Biochemist: A tryptophan in a loop is the most distinctive residue of the site on this target, a thioredoxin domain-containing protein from Myxococcota.

The target sequence is MLAASLLALPLGACGGGAESGRGAALGESTRAPDSRPLELALRRPNGAWIHLGDLRGKPVLLFLFATWDGVSQAALRPTNRFARAHGDEVHVIGVAAQPDAPQLLDPYERALQPLFPMAYDPARDVHRGASVLGELEAVPLYVMIDARGFEVDRHVGFPNTSTLENLLRRALRRGGGREDAPTRPLLGGD

The starting minibinder is DDQYESFDEFIKENKGEEYTFSAKTKDKWHSYTIKDGKIYADYKGKTYEFDTFKEFYKFLKKIK

How do they meet?

Structural biologist: All structures and binding effects here come from prediction, not laboratory tests. The binder's first helix lies against target residues His155 to Asn160, while its first strand runs alongside the target loops carrying that tryptophan, Trp68, and Val139. Each design mutates the template, the best binder so far.

Biochemist: With asparagine in place of Asp1 and leucine in place of Phe7, does the binder attach better?

Structural biologist: No, it is predicted to attach far less well, with no reliable placement. Binder Asp1 has no lasting contact, whereas Phe7, in the first helix, rests on target Val156, Gly157 and Phe158. Leucine may cover that patch poorly, though neither mutation is isolated.

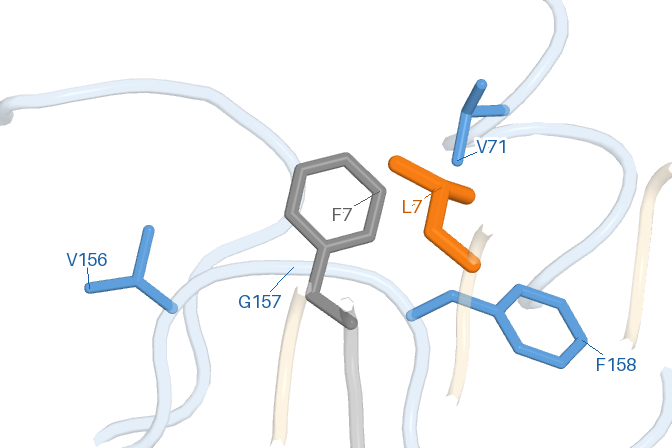
Leucine in place of Phe7 near target Val156, Gly157 and Phe158, with the old side chain gray, the new orange and target residues blue. The close-ups each come from a single predicted structure, whose polar contacts are dashed; only those that persist from model to model count as bonds in the text.

Biochemist: Do glycine in place of Ser22 and asparagine in place of Lys24 compromise recognition?

Structural biologist: No, predicted recognition improves, and this becomes the template. Both sit in the first strand. Glycine gives up serine's side-chain hydrogen bonds to target Trp68 and Asp69 but keeps the backbone bonds to Asp69 and Val139. Position 24 leaves target His127 and bonds to the backbones of Leu136 and Glu137, which may secure the strand's end. Either mutation could be responsible.

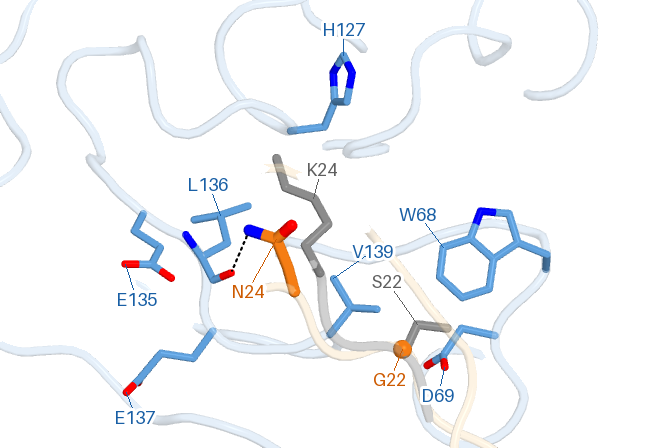
Glycine in place of Ser22 and asparagine in place of Lys24, with target Trp68, Asp69, His127, Leu136 and Glu137.

Biochemist: Would aspartate in place of Ser6 likely compromise the hold?

Structural biologist: Yes, the modelled hold weakens. This helix serine hydrogen-bonds to target His155, Thr163 and the Phe158 backbone. Aspartate bonds to Asn160 and Thr163, but a charged group may be costly to bury here.

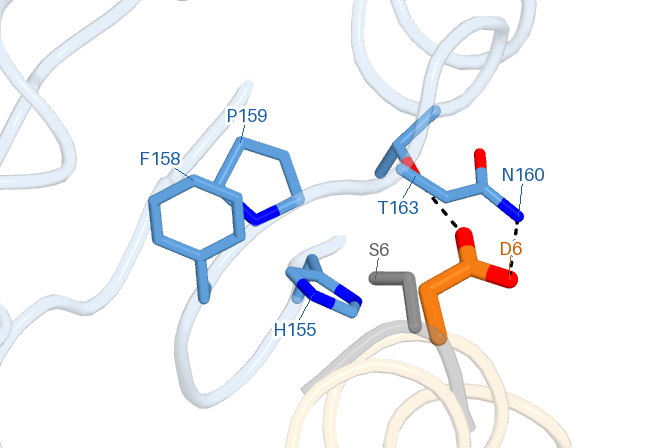
Aspartate in place of Ser6, with target His155, Phe158, Asn160 and Thr163.

Biochemist: Does methionine in place of Ala23 improve attachment?

Structural biologist: No, predicted attachment is far poorer, without a trustworthy pose. This strand alanine only grazes target Glu137 and Ala138, and there may be no room for a long side chain.

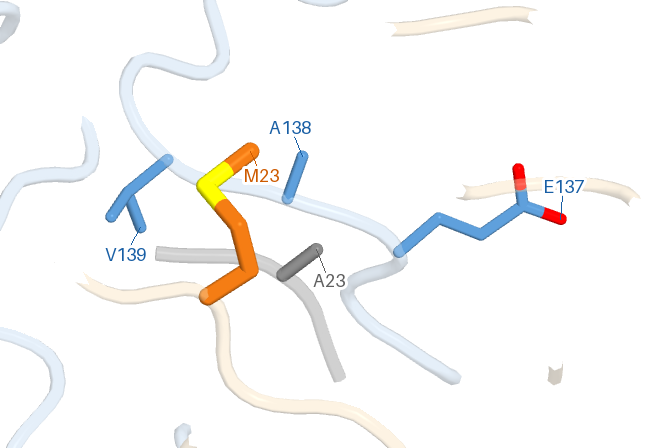
Methionine in place of Ala23, with target Glu137, Ala138 and Val139.

Biochemist: Does recognition suffer with proline in place of Phe7 and serine in place of Thr20?

Structural biologist: Yes, severely in the prediction, which finds no dependable arrangement. Proline removes the aromatic ring and can distort a helix. Thr20 pairs with target Gly70 and Val71 through its backbone, which serine could also do, so proline is the likelier cause.

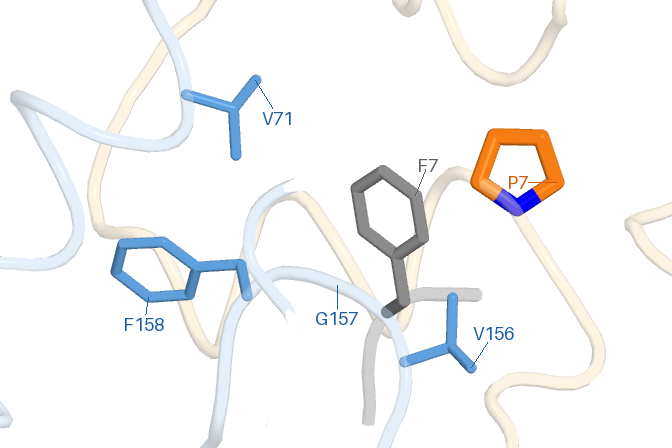
Proline in place of Phe7, laid onto the earlier pose, with target Val156, Gly157 and Phe158.

Biochemist: Would leucine in place of Tyr19 and glutamine in place of His30 loosen the hold?

Structural biologist: Unlikely; the hold is predicted to tighten, making this the template. Leucine, in the first strand, lies against target Val71 as tyrosine does, a reasonable nonpolar match. Neither residue at position 30, in the second strand, keeps contact with the target. The contacts leave the gain unexplained.

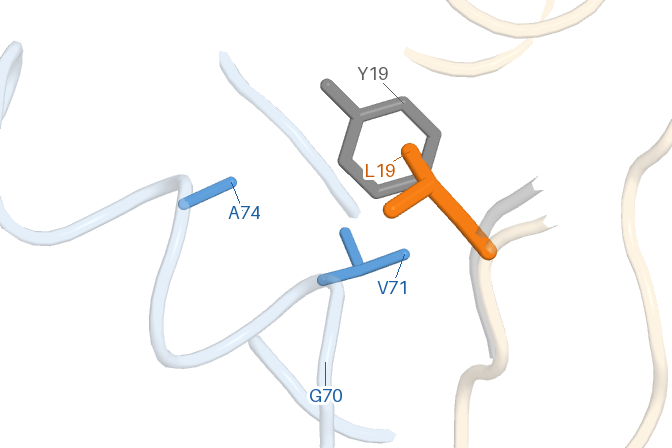
Leucine in place of Tyr19, with target Gly70, Val71 and Ala74.

Biochemist: Does the binder attach better with alanine in place of Ser6?

Structural biologist: Yes, it is predicted to, and the mutation joins the template. Alanine loses serine's hydrogen bonds yet still nestles against target Pro159 and Asn160, while binder Asn24 gains a bond to target Glu135. Given the aspartate result, a small, uncharged, helix-favoring residue seems more useful here than polar bonding.

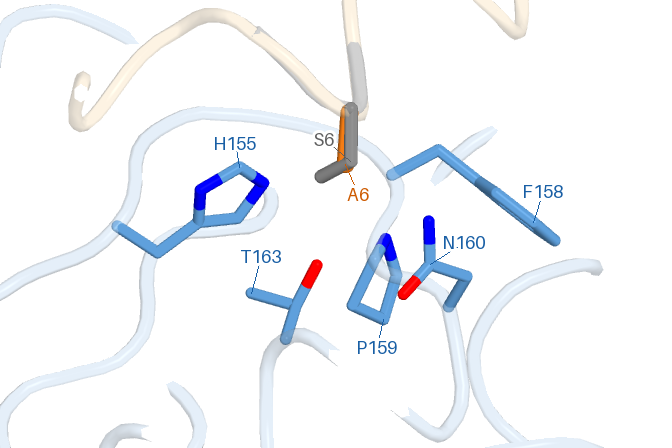
Alanine in place of Ser6, the old binder laid onto the new pose, with target Pro159 and Asn160.

Biochemist: Do aspartate in place of Gln3 and serine in place of Gly22 compromise recognition?

Structural biologist: Yes, computed recognition drops sharply. Gln3, just before the first helix, touches target Arg154 and pairs with the Val156 backbone. Aspartate loses both and may be repelled by nearby target Asp153. Serine regains its bonds to target Trp68 and Asp69, but binder Asn24 lets go of Glu135. The blame cannot be divided.

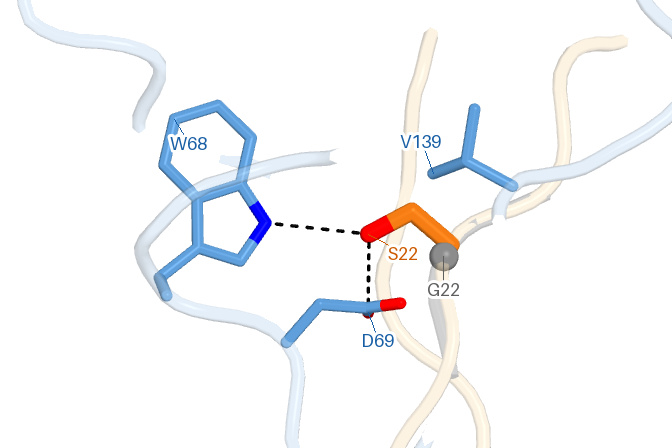
Serine in place of Gly22, with target Trp68, Asp69 and Val139.

Biochemist: Would isoleucine in place of Phe7 and serine in place of Trp29 weaken the hold?

Structural biologist: Probably, and greatly; no convincing complex emerges. Trp29, in the second strand, covers target His127, Leu136, Ala138 and Val139 and bonds to the His127 backbone. Serine cannot fill that space, and Phe7's ring goes too, so either loss might suffice.

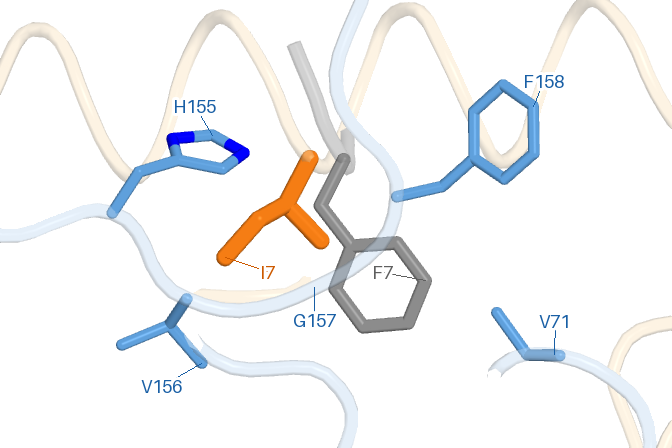
Isoleucine in place of Phe7, laid onto the earlier pose, with target Val156, Gly157 and Phe158.

Biochemist: Does glutamine in place of Lys54 help the binder attach?

Structural biologist: No, predicted attachment is much worse. Neither residue at this second-helix position has a stable target contact, yet the binder shifts and its Asn24 loses the bonds to target Glu135 and Leu136. Why is unclear.

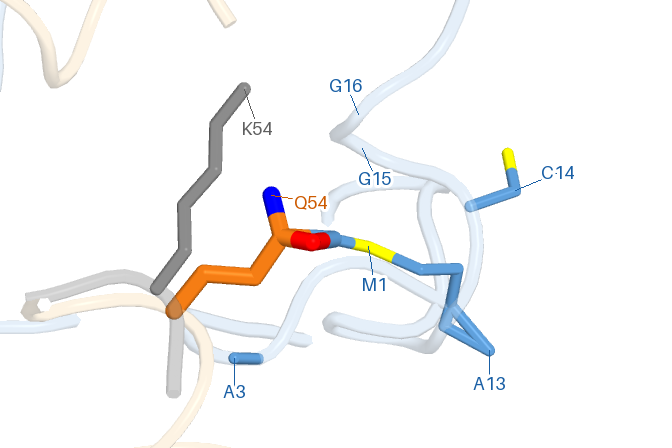
Glutamine in place of Lys54, with target Ala13, Cys14 and Gly15.

Biochemist: Does phenylalanine in place of Gly22 impair recognition?

Structural biologist: Yes, modelled recognition suffers badly. The ring leans on target Trp68 and Asp69 and the backbone bonds survive, but binder Asn24 loses Glu135. A side chain here may disturb how the strand sits.

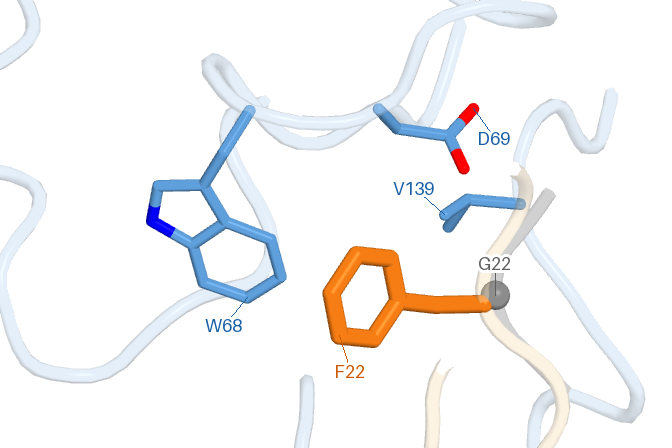
Phenylalanine in place of Gly22, with target Trp68, Asp69 and Val139.

Biochemist: Would leucine in place of Phe7 and serine in place of Glu55 compromise the hold?

Structural biologist: Very likely; the prediction is far worse and the placement uncertain. Glu55, in the second helix, has no persistent target contact. Losing the ring against target Phe158 is the recurring suspect, although Phe7 never changes alone.

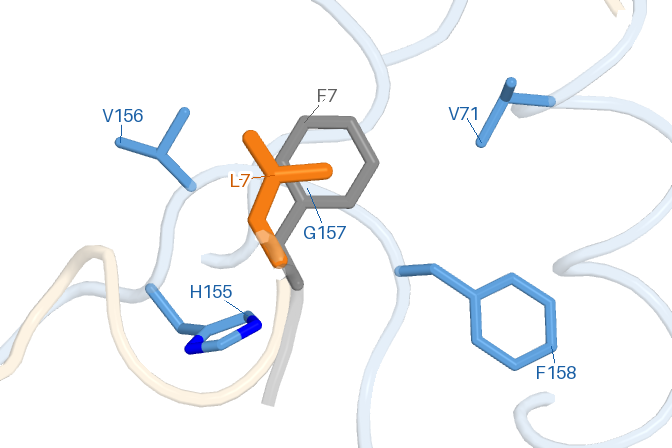
Leucine in place of Phe7, with target Val71, Val156, Gly157 and Phe158.

Biochemist: Is attachment better with phenylalanine in place of Gln3 and glutamine in place of Tyr4?

Structural biologist: No, it is predicted to be far weaker, with no settled pose. Tyr4, in the first helix, lies on target Val156 and Glu137 and hydrogen-bonds to the latter. Glutamine lacks that broad ring, and phenylalanine might upset Gln3's backbone pairing.

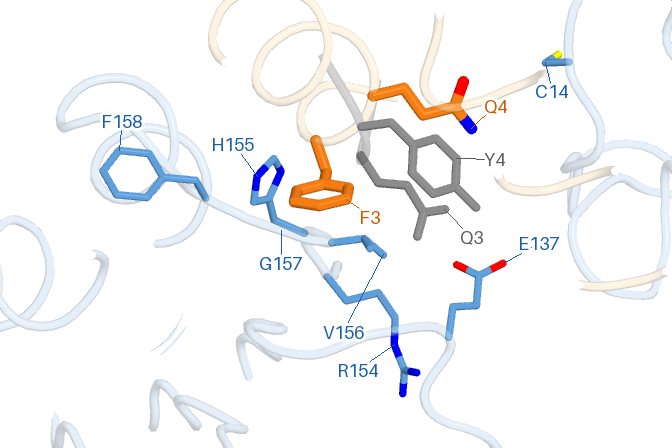
Phenylalanine in place of Gln3 and glutamine in place of Tyr4, laid onto the earlier pose, with target Glu137, Arg154 and Val156.

Biochemist: Do phenylalanine in place of Tyr4 and phenylalanine in place of Thr20 harm recognition?

Structural biologist: Yes, predicted recognition falls steeply, leaving no credible pose. Position 4 keeps a ring but loses the hydroxyl that bonds to target Glu137, while position 20 adds bulk beside target Gly70. Either could matter.

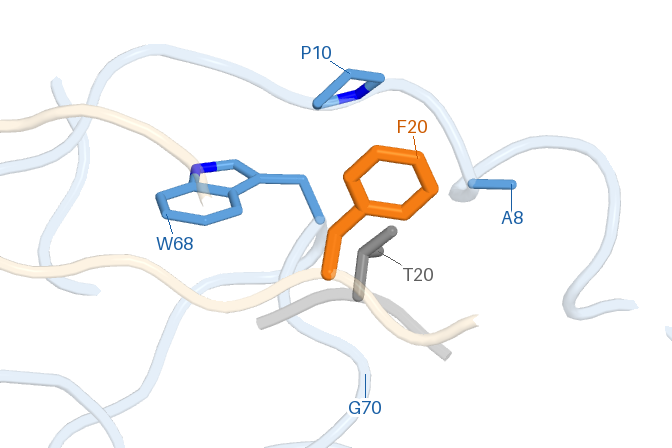
Phenylalanine in place of Thr20, with target Trp68 and Gly70.

Biochemist: Would isoleucine in place of Thr20 and tyrosine in place of Ser31 loosen the hold?

Structural biologist: Yes, a looser hold is expected. Tyrosine, in the second strand, presses on target Trp68, which serine only brushes. Position 20 keeps its backbone bond to target Gly70 but loses the one to Val71, perhaps outweighing the added packing.

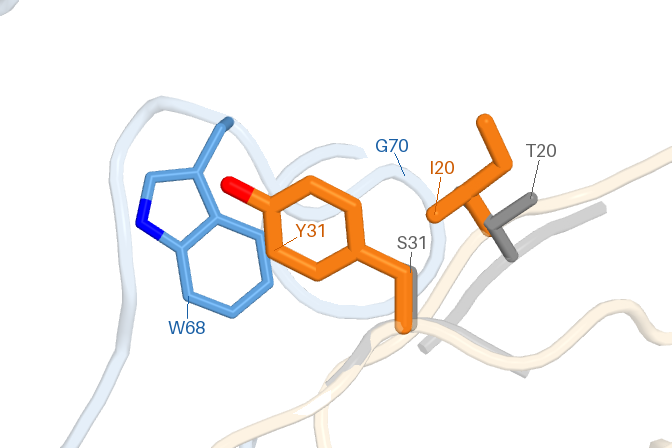
Isoleucine in place of Thr20 and tyrosine in place of Ser31, with target Trp68 and Gly70.

Biochemist: Does the binder attach better with valine in place of Asn24 and aspartate in place of Lys58?

Structural biologist: No, far less well in the prediction. Valine touches target His127, and asparagine's bonds to Glu135, Leu136 and Glu137 vanish. The binder shifts, and its Trp29 loses target Ala138. Lost polar anchoring is plausible, though position 58, without steady target contact in the second helix, may contribute.

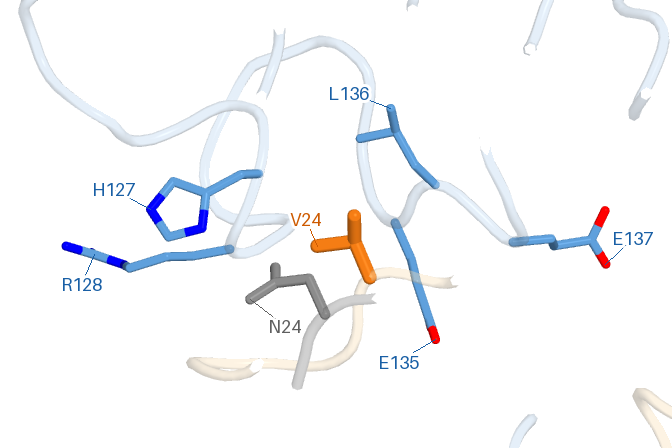
Valine in place of Asn24, with target His127, Glu135, Leu136 and Glu137.

Biochemist: Do serine in place of Gly22 and phenylalanine in place of Tyr57 compromise recognition?

Structural biologist: Yes, computed recognition is much poorer. Serine touches target Trp68 and bonds to Asp69. Position 57, in the second helix, extends its packing from target Glu137 to Ala138 and Val156. But the binder moves, and its Gln3 and Phe7 lose their contacts with Val156, so the new ones may come at the cost of fit.

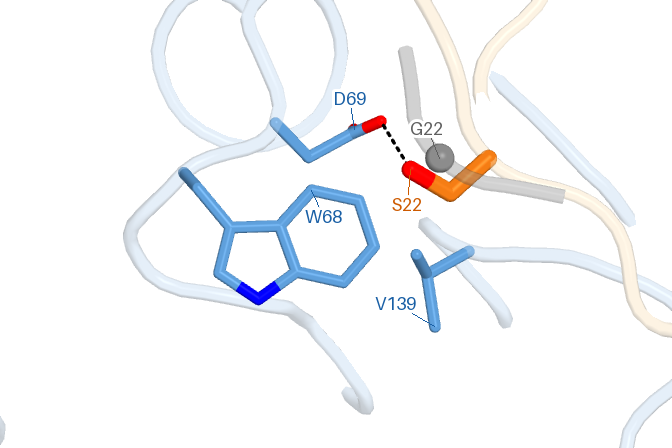
Serine in place of Gly22, with target Trp68, Asp69 and Val139.

Biochemist: Which design is best overall?

Structural biologist: The template carrying Ala6, Leu19, Gly22, Asn24 and Gln30. It is predicted to bind far better than the start, with a confidently modelled interface.

Its sequence is DDQYEAFDEFIKENKGEELTFGANTKDKWQSYTIKDGKIYADYKGKTYEFDTFKEFYKFLKKIK

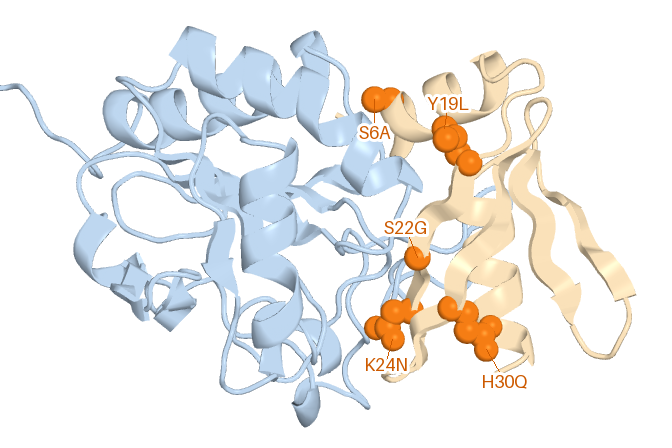
The final complex, target pale blue and binder pale orange, with side chains that differ from the start as orange spheres.

Biochemist: What does this target want from a binder?

Structural biologist: The predictions favor aromatic side chains at the interface: binder Phe7 against target Val156 to Phe158, Tyr4 reaching Glu137, and Trp29 over Ala138 and Val139. Binder Phe10, Phe21 and Phe53 add packing but are never varied. They also favor a strand that pairs through its backbone, with Leu19 on target Val71, Thr20 beside Gly70, glycine at 22, and polar Asn24 bonding to target Glu135 through Glu137. Much of this rests on paired mutations.

Single mutations support alanine at binder position 6 and retaining Lys54, and argue against aspartate at 6 and bulk at 22 or 23. An acidic residue near target Asp153 is also suspect, and extra contact with target Trp68 brings no predicted gain in these designs.